# Designing an antibody Fv against a viral A-type inclusion protein

A tyrosine on a loop stands out at this largely helical site on the viral A-type inclusion protein from Sinomicrobium. It offers a binder both a ring to pack against and a backbone for hydrogen bonding.

Target: MRYLRLSTLWFTICIALTACNDKPSPETKEYNKLFDEVIAVHDEVMPEMGKLNTLAEALKKQNDTTRNYQGILDSLQLSHKAMMDWMKDFSEKFPYGEFDPKNSEPEELQAKIEILKEEKTEVYEMRDLMQESIAKAEKQLDLR

Starting antibody: VH: EVQLQQSGTVLARPGASVKMSCEASGYTFTRYWRHWVKQRPGQGLEWIGAIKFSNGATSYIQKFKGKAKLTAVTSTTSVYMELSSLTNEDSAVYYCTLSILGLLIDYWGQGTLVTVSA VL: EIVLTQSPVTLSVTPGDSVSLSCRASRDIQGFIHWFQQTSHESPRLLIKYAKILESGIPSRFSGSGSGTDFTLSINSVETEDFGMYFCQQDLELPPTFGGGTKLEIK

Backbone model:
Amino acid sequence: MRYLRLSTLWFTICIALTACNDKPSPETKEYNKLFDEVIAVHDEVMPEMGKLNTLAEALKKQNDTTRNYQGILDSLQLSHKAMMDWMKDFSEKFPYGEFDPKNSEPEELQAKIEILKEEKTEVYEMRDLMQESIAKAEKQLDLR
Amino acid sequence: EVQLQQSGTVLARPGASVKMSCEASGYTFTRYWRHWVKQRPGQGLEWIGAIKFSNGATSYIQKFKGKAKLTAVTSTTSVYMELSSLTNEDSAVYYCTLSILGLLIDYWGQGTLVTVSA
Amino acid sequence: EIVLTQSPVTLSVTPGDSVSLSCRASRDIQGFIHWFQQTSHESPRLLIKYAKILESGIPSRFSGSGSGTDFTLSINSVETEDFGMYFCQQDLELPPTFGGGTKLEIK
């Protein structure tokens, strides 16, 4: 009963604006889904950046000289670099406010979709590296 | 183009409450956090808290829990901050900001000046 | 919370000089530091993100460097529009915190 019995004015406005109204193409839907997924993966693991530092400091305090210990520290450093590199790359390719998929040329939109597919692969690889390095460090610290 | 438009200057007495608004324009604003930052005259910047527009989730610095209340109206592009029990220490410019990646604050509104006078 | 200490508090220079502004964190912030400019009574403007990445539309005379706890904003050949306040900000962890600022003023 809310808006469906809206005035003839609203119905007329919707009909007049239907050609301009938000009816996202399949490509626009794909762009938005990829973009949202990439950001969600980043946001999932961003809070873990502080844990990389905490674990590295805890491992340093163990005063352990084994090669397994050094490998874990190296992987924590690699995880930090992977996040920083990904953020730099993504920020250069998708500056905020510079692209609107609804109001773009089809060829440009498709090109951005292909870039986002690559970014999706990279952000998941970065996440997996970070989660694996954290897991290894936690296991090393909790072995006893 | 992204714009963050904040509500106008507020003159208030101690003990009162004020509610200020921040309206965003942009296609994908609902996936981003909206932050609030305080700047007292001649002093630095202080983060108050943030709200995720899509689900209303909030985070506050401990100092502002119970002092500031962030809300979002899902039918519009607006978020609100209410400050309660105003004192002279609340006299400041309050910035609404927007972030894309993590907690990085990318865009700033023009600020809302709040003046609390006895 | 992570404390950011900026130095100097004030820096007086002539247009054309090159300058460096310091920000020191109370602990390792892993490059999660950003630099803002605030001129007059305007809103802060993002200059440098993640220690070293120049924001789109910012002149190349601005650059960032540093790691760990020590970070630097450099301005090569200061221009008249560059005078104002400069803040650093960390977002490695909640709450995000800001430095006290450096005022860049004309000599």
């Amino acid at each position: 009963m809310r808006y469906l019995r809206l005035s003839t004015l609203w119905f007329t406005i919707c009909i007049a604006l239907t050609a301009c109204n938000d009816k996202p193409s399949p490509e626009t839907k794909e762009y938005n889904k990829l973009f949202d997924e990439v950001i969600a993966v980043h946001d999932e693991v961003m809070p873990e950046m502080g844990k990389l530092n905490t674990l590295a400091e805890a491992l340093k305090k163990q005063n352990d000289t084994t090669r397994n210990y050094q490998g874990i520290l190296d992987s924590l450093q690699l995880s930090h670099k992977a996040m920083m590199d990904w953020m730099k790359d993504f920020s250069e390719k998708f500056p905020y406010g510079e692209f609107d998929p609804k109001n773009s040329e089809p060829e440009e939109l498709q090109a951005k979709i292909e870039i986002l597919k690559e970014e999706k692969t990279e952000v998941y690889e970065m996440r997996d590296l970070m989660q694996e390095s954290i897991a290894k460090a936690e296991k090393q610290l909790d072995l006893r | 183009e992204v714009q963050l438009q904040q509500s106008g200057t507020v003159l208030a007495r101690p003990g009162a409450s004020v509610k200020m608004s921040c309206e965003a324009s942009g296609y994908t604003f609902t996936r981003y956090w909206r932050h609030w930052v305080k700047q007292r005259p001649g002093q630095g910047l202080e983060w108050i808290g943030a709200i995720k527009f899509s689900n209303g989730a909030t985070s506050y610095i401990q100092k502002f829990k119970g002092k500031a209340k962030l809300t979002a109206v899902t039918s519009t592009t607006s978020v609100y901050m209410e400050l309660s029990s105003l004192t002279n220490e609340d006299s400041a410019v309050y910035y609404c900001t927007l972030s894309i990646l993590g907690l990085l604050i990318d865009y700033w509104g023009q600020g809302t000046l709040v003046t609390v006078s006895a | 919370e992570i404390v950011l200490t900026q130095s100097p508090v004030t820096l007086s220079v002539t247009p054309g000089d090159s300058v460096s502004l310091s920000c020191r964190a109370s602990r390792d912030i892993q490059g999660f530091i950003h630099w803002f400019q605030q001129t007059s009574h305007e809103s802060p403007r993002l200059l440098i993100k993640y220690a070293k990445i120049l924001e789109s539309g910012i002149p190349s005379r601005f650059s960032g460097s540093g790691s760990g706890t020590d970070f630097t904003l450099s301005i090569n050949s200061v221009e008249t529009e560059d005078f104002g306040m400069y803040f650093c900000q960390q977002d490695l962890e909640l709450p995000p915190t800001f430095g006290g600022g450096t005022k860049l003023e004309i000599k």

All structures and binding effects here come from computer prediction, not from experiment. Antibody residues are marked HC (heavy chain) or LC (light chain) and numbered sequentially along each chain; unmarked residues are the target's.

## HC R31H + I100F + Y107F + LC Y50I

Problem: Do these replacements compromise binding relative to the starting design?

Solution: Yes, they are predicted to. The modelled placement is unreliable, so only the old contacts can guide us. HC R31 forms a salt bridge with D36, HC I100 and HC Y107 lie against Y96, and LC Y50 covers M84 and M87. Disturbing any of these could be responsible.

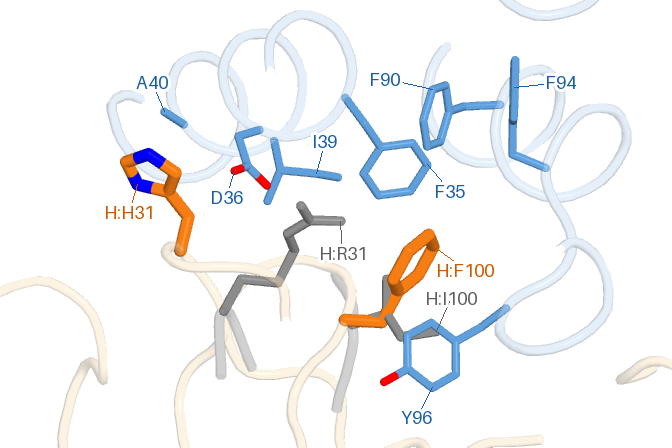
HC R31H + I100F near target F35, D36 and Y96, with old side chains gray, new ones orange and target residues blue. These views use one predicted model apiece and draw its polar contacts as dashes; the discussion ignores those that don't recur across predictions.

## HC R31S + LC F32L

Problem: Is this variant expected to keep, gain or lose binding?

Solution: It is expected to gain a great deal, and becomes the best design so far. HC S31 swaps the salt bridge with D36 for a hydrogen bond. LC L32 keeps M46, M49 and M84 but releases M87. Leucine may fit among these flexible methionines more easily than a rigid ring, though neither replacement is tested alone.

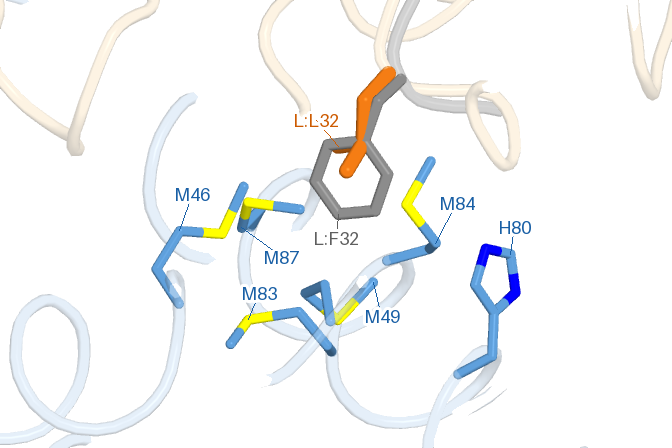
LC F32L among target M46, M49, M84 and M87.

## HC T28V + D106G + LC Q30L + K52D

Problem: Is complex formation favoured or disfavoured by these replacements?

Solution: Favoured, the model predicts, and all are carried forward. LC L30 trades a hydrogen bond to the M49 backbone for packing on M49, N53 and H80, keeping its own backbone bond to H80. LC K52D reverses a charge and gains a salt bridge with K88. Either could help. HC V28 loses the threonine's contact with Y96, and HC 106 has no lasting contact before or after.

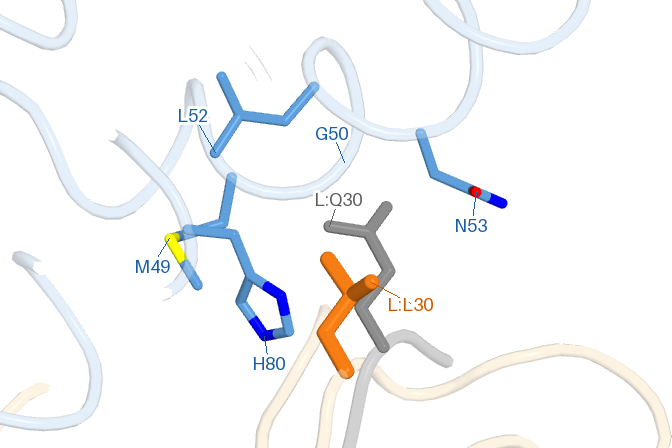
LC Q30L beside target M49, N53 and H80.

## LC L30Y + D52E

Problem: Should this variant bind worse than the best design so far?

Solution: Yes, far worse by prediction. LC E52 preserves the salt bridge with K88. LC Y30 hydrogen-bonds to N53 but loses the M49 packing and the backbone bond to H80, while LC L92 also leaves M49. The bulky ring may be displacing this part of the light chain.

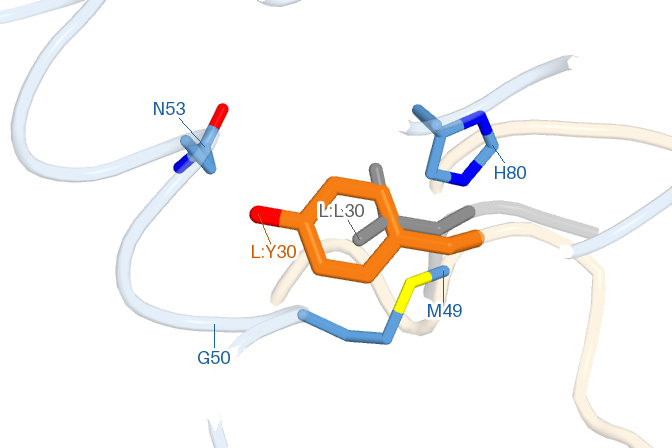
LC L30Y beside target M49, N53 and H80.

## HC Y27Q + L101E + LC D28R + K49Y

Problem: Which direction does binding move with these replacements?

Solution: Sharply downward in the prediction, with no trustworthy arrangement of the complex. HC L101, in CDR-H3, normally rests on I39, H42, W86, M87 and F90, a mostly nonpolar patch where burying glutamate is probably costly. The variant also removes side chains that contact N32 (HC Y27) and S91 (LC K49), so the cause is uncertain.

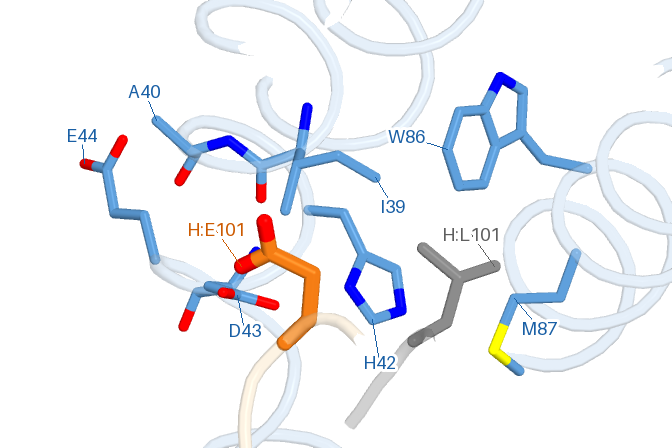
HC L101E, laid onto the earlier design's pose, near target I39, H42, W86 and M87.

## HC S31R + S54N

Problem: Do these replacements compromise binding relative to the best design so far?

Solution: No, predicted binding roughly matches it, and HC S31 stays. Arginine restores the salt bridge with D36, while HC 54 remains out of steady contact. Exposed salt bridges often add little, since water competes for both charges. This hints that LC F32L drove the earlier gain, although the background has since changed.

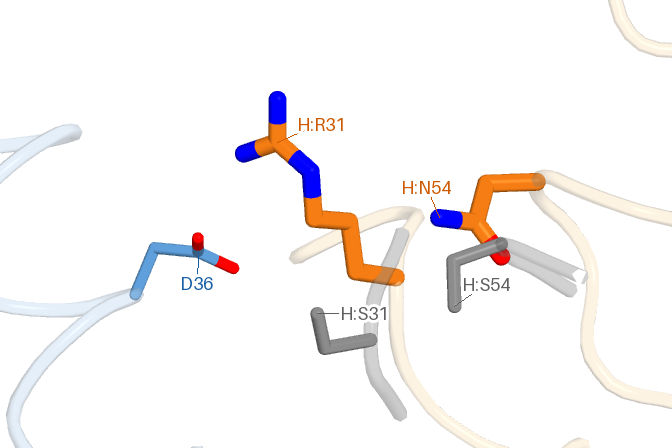
HC S31R + S54N with target D36.

## HC S99G + L104G

Problem: Is this variant likely to keep, gain or lose binding?

Solution: A gain is predicted, making it the best design so far. Neither original CDR-H3 residue holds a steady contact. Now HC G104 hydrogen-bonds to Y96 through its backbone, and HC G99 grazes that residue. HC V2 gains a backbone bond with G97 and HC F29 reaches P101, while HC L101 leaves H42, W86 and F90. Glycine's flexibility plausibly lets the loop settle around Y96.

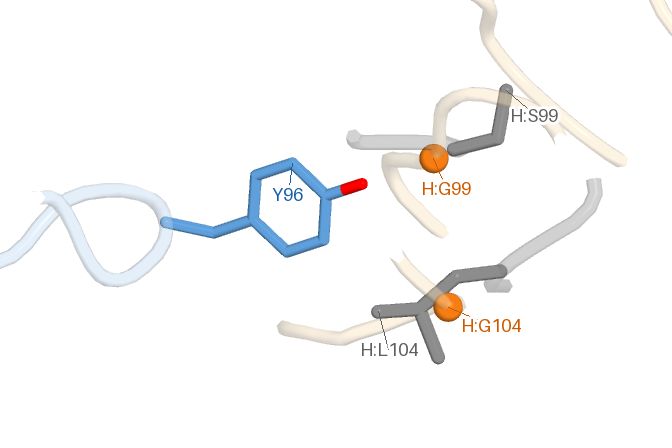
HC S99G + L104G with target Y96.

## HC Y27R + F29S

Problem: Do these replacements favour or disfavour complex formation?

Solution: Neither, by prediction, so they are not adopted. In CDR-H1, HC R27 loses N32 and P101 and only brushes D100. HC S29 gives up Y31, N32 and P101, keeps F35 and adds a hydrogen bond to D36. That bond may compensate, or this edge of the interface may simply be tolerant.

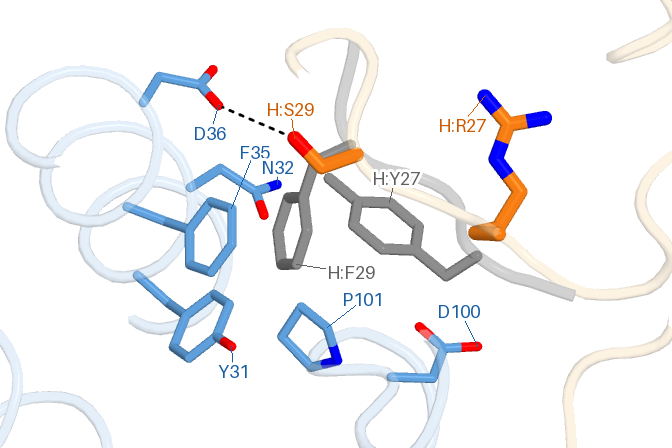
HC Y27R + F29S near target N32, F35, D36 and P101.

## HC L98A + L101D + G104R + I105F

Problem: Should we expect weaker binding than with the best design so far?

Solution: Yes, much weaker is predicted, and the model cannot place the antibody with confidence. HC L98 and HC I105 only skim Y96 beforehand. Likelier causes are the charge at HC 101, where leucine packs on M46, and the long arginine where HC G104 bonds to Y96.

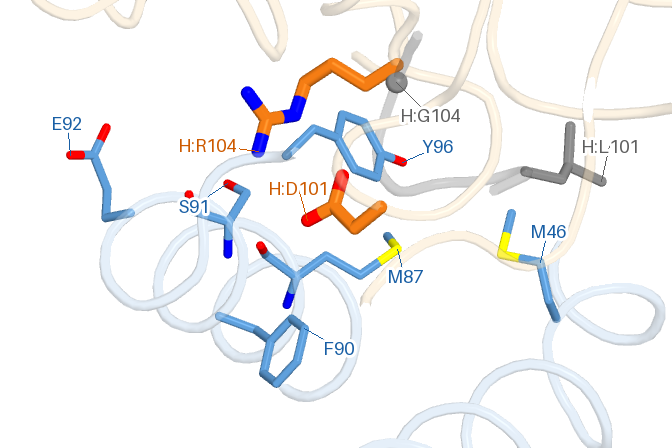
HC L101D + G104R, laid onto the earlier design's pose, near target M46, F90 and Y96.

## HC L103I + G104D

Problem: Which way does binding move with these replacements?

Solution: Steeply downward, according to the model. HC I103 adds H42 and W86 to its packing on M87 and F90, and HC D104 bonds to the Y96 backbone. However, the backbones of HC 100, 103 and 104 lose their bonds to Y96, as does HC V2 to G97. The new contacts apparently cannot replace this network.

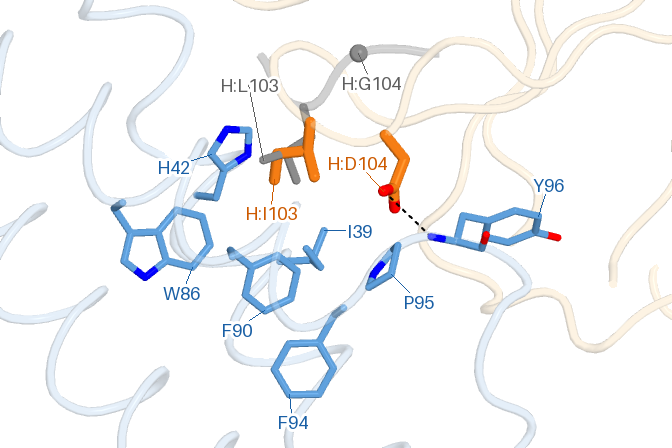
HC L103I + G104D near target H42, W86, F90 and Y96.

## HC F29Y + G104A + I105L + LC L92D

Problem: Do these replacements compromise binding relative to the best design so far?

Solution: Yes, severely in the prediction, which yields no dependable structure. LC D92 puts a charge where leucine packs on M49, and alanine may restrict the backbone at HC 104. HC F29Y adds a hydroxyl to the ring lying against Y31 and F35, while HC I105L alters a marginal contact. Their effects cannot be separated.

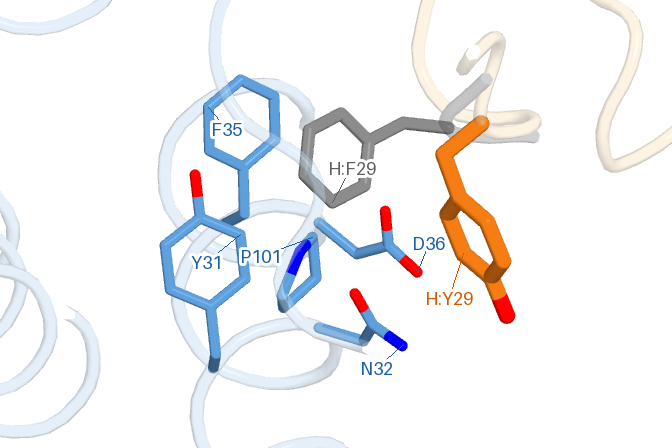
HC F29Y near target Y31, N32, F35 and P101.

## HC Y27R + LC L30I

Problem: Would this variant keep, gain or lose binding?

Solution: It is expected to keep it, and the best design so far stands. LC I30 reproduces leucine's contacts with M49, N53 and H80, as suits a similar aliphatic side chain. This time HC R27 retains the hydrogen bond to N32 and the packing on D100 and P101, suggesting that a ring is optional there.

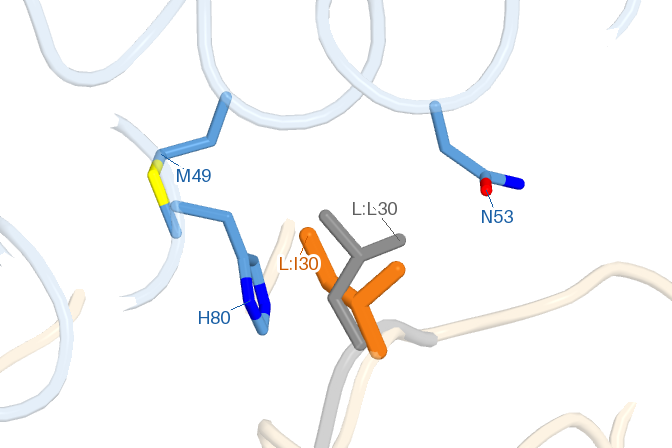
LC L30I beside target M49, N53 and H80.

## HC L103F + G104W

Problem: Is the complex favoured or disfavoured by these replacements?

Solution: Disfavoured, the model indicates. HC F103 adds packing on W86 and Y96 but loses its backbone bond to Y96. HC W104 keeps its own bond and packs on S91 and Y96. Elsewhere, HC F29 leaves P101 and LC L32 leaves M87, so the larger rings may shift the fit.

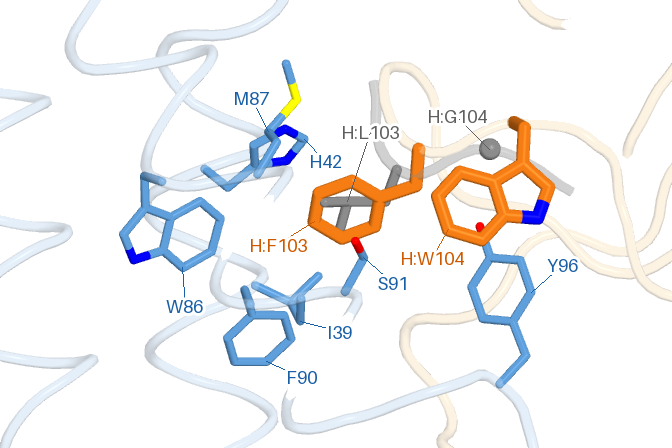
HC L103F + G104W near target W86, F90, S91 and Y96.

## HC F29R + Y32D + LC D28W + K49L

Problem: Should this variant bind worse than the best design so far?

Solution: Yes, predicted binding is far worse. HC D32 loses tyrosine's packing on F35 and Y96, HC R29 retains only F35, and LC L49 forfeits a salt bridge with E92. LC W28 still touches N53. Since an earlier variant tolerates losing HC F29, the changes at HC 32 and LC 49 seem likelier causes.

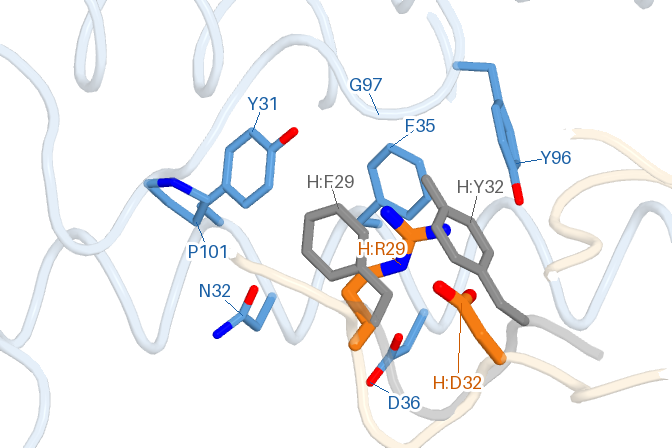
HC F29R + Y32D near target Y31, F35, Y96 and P101.

## What the target wants from a binder

The overall best design carries HC T28V + R31S + S99G + L104G + D106G and LC Q30L + F32L + K52D. Its interface is modelled with confidence, and its predicted binding is far better than the starting design's.

Final antibody: VH: EVQLQQSGTVLARPGASVKMSCEASGYVFTSYWRHWVKQRPGQGLEWIGAIKFSNGATSYIQKFKGKAKLTAVTSTTSVYMELSSLTNEDSAVYYCTLGILGLGIGYWGQGTLVTVSA VL: EIVLTQSPVTLSVTPGDSVSLSCRASRDILGLIHWFQQTSHESPRLLIKYADILESGIPSRFSGSGSGTDFTLSINSVETEDFGMYFCQQDLELPPTFGGGTKLEIK

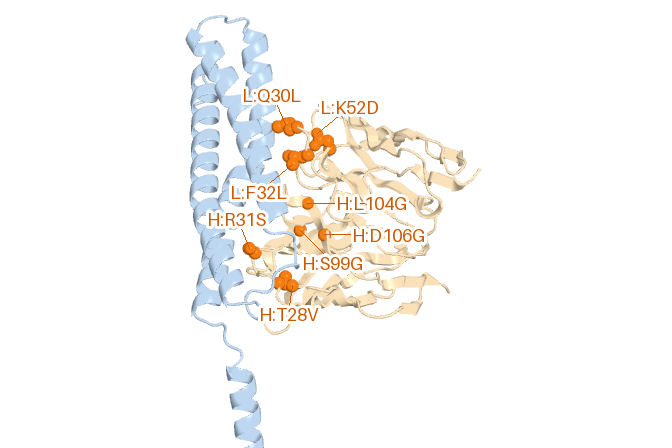
The whole final complex, target pale blue and binder pale orange, with side chains that differ from the start as orange spheres.

The predictions favour a CDR-H3 that holds Y96 through the backbones of HC 100, 103 and 104, with glycine at HC 99 and 104 and tyrosines at HC 32 and 107 packing alongside. Nonpolar side chains suit the methionine-rich surface: leucine at HC 101, HC 103, LC 32 and LC 92, and leucine or isoleucine at LC 30. LC K49 pairs with E92, whereas the bridge from LC D52 to K88 does not persist in the final model. HC 27 and 31 appear tolerant.

The predictions argue against acidic residues at HC 32, HC 101 or LC 92, tyrosine at LC 30, and anything larger than glycine at HC 104. Each preference is inferred from combined replacements, so none is established alone.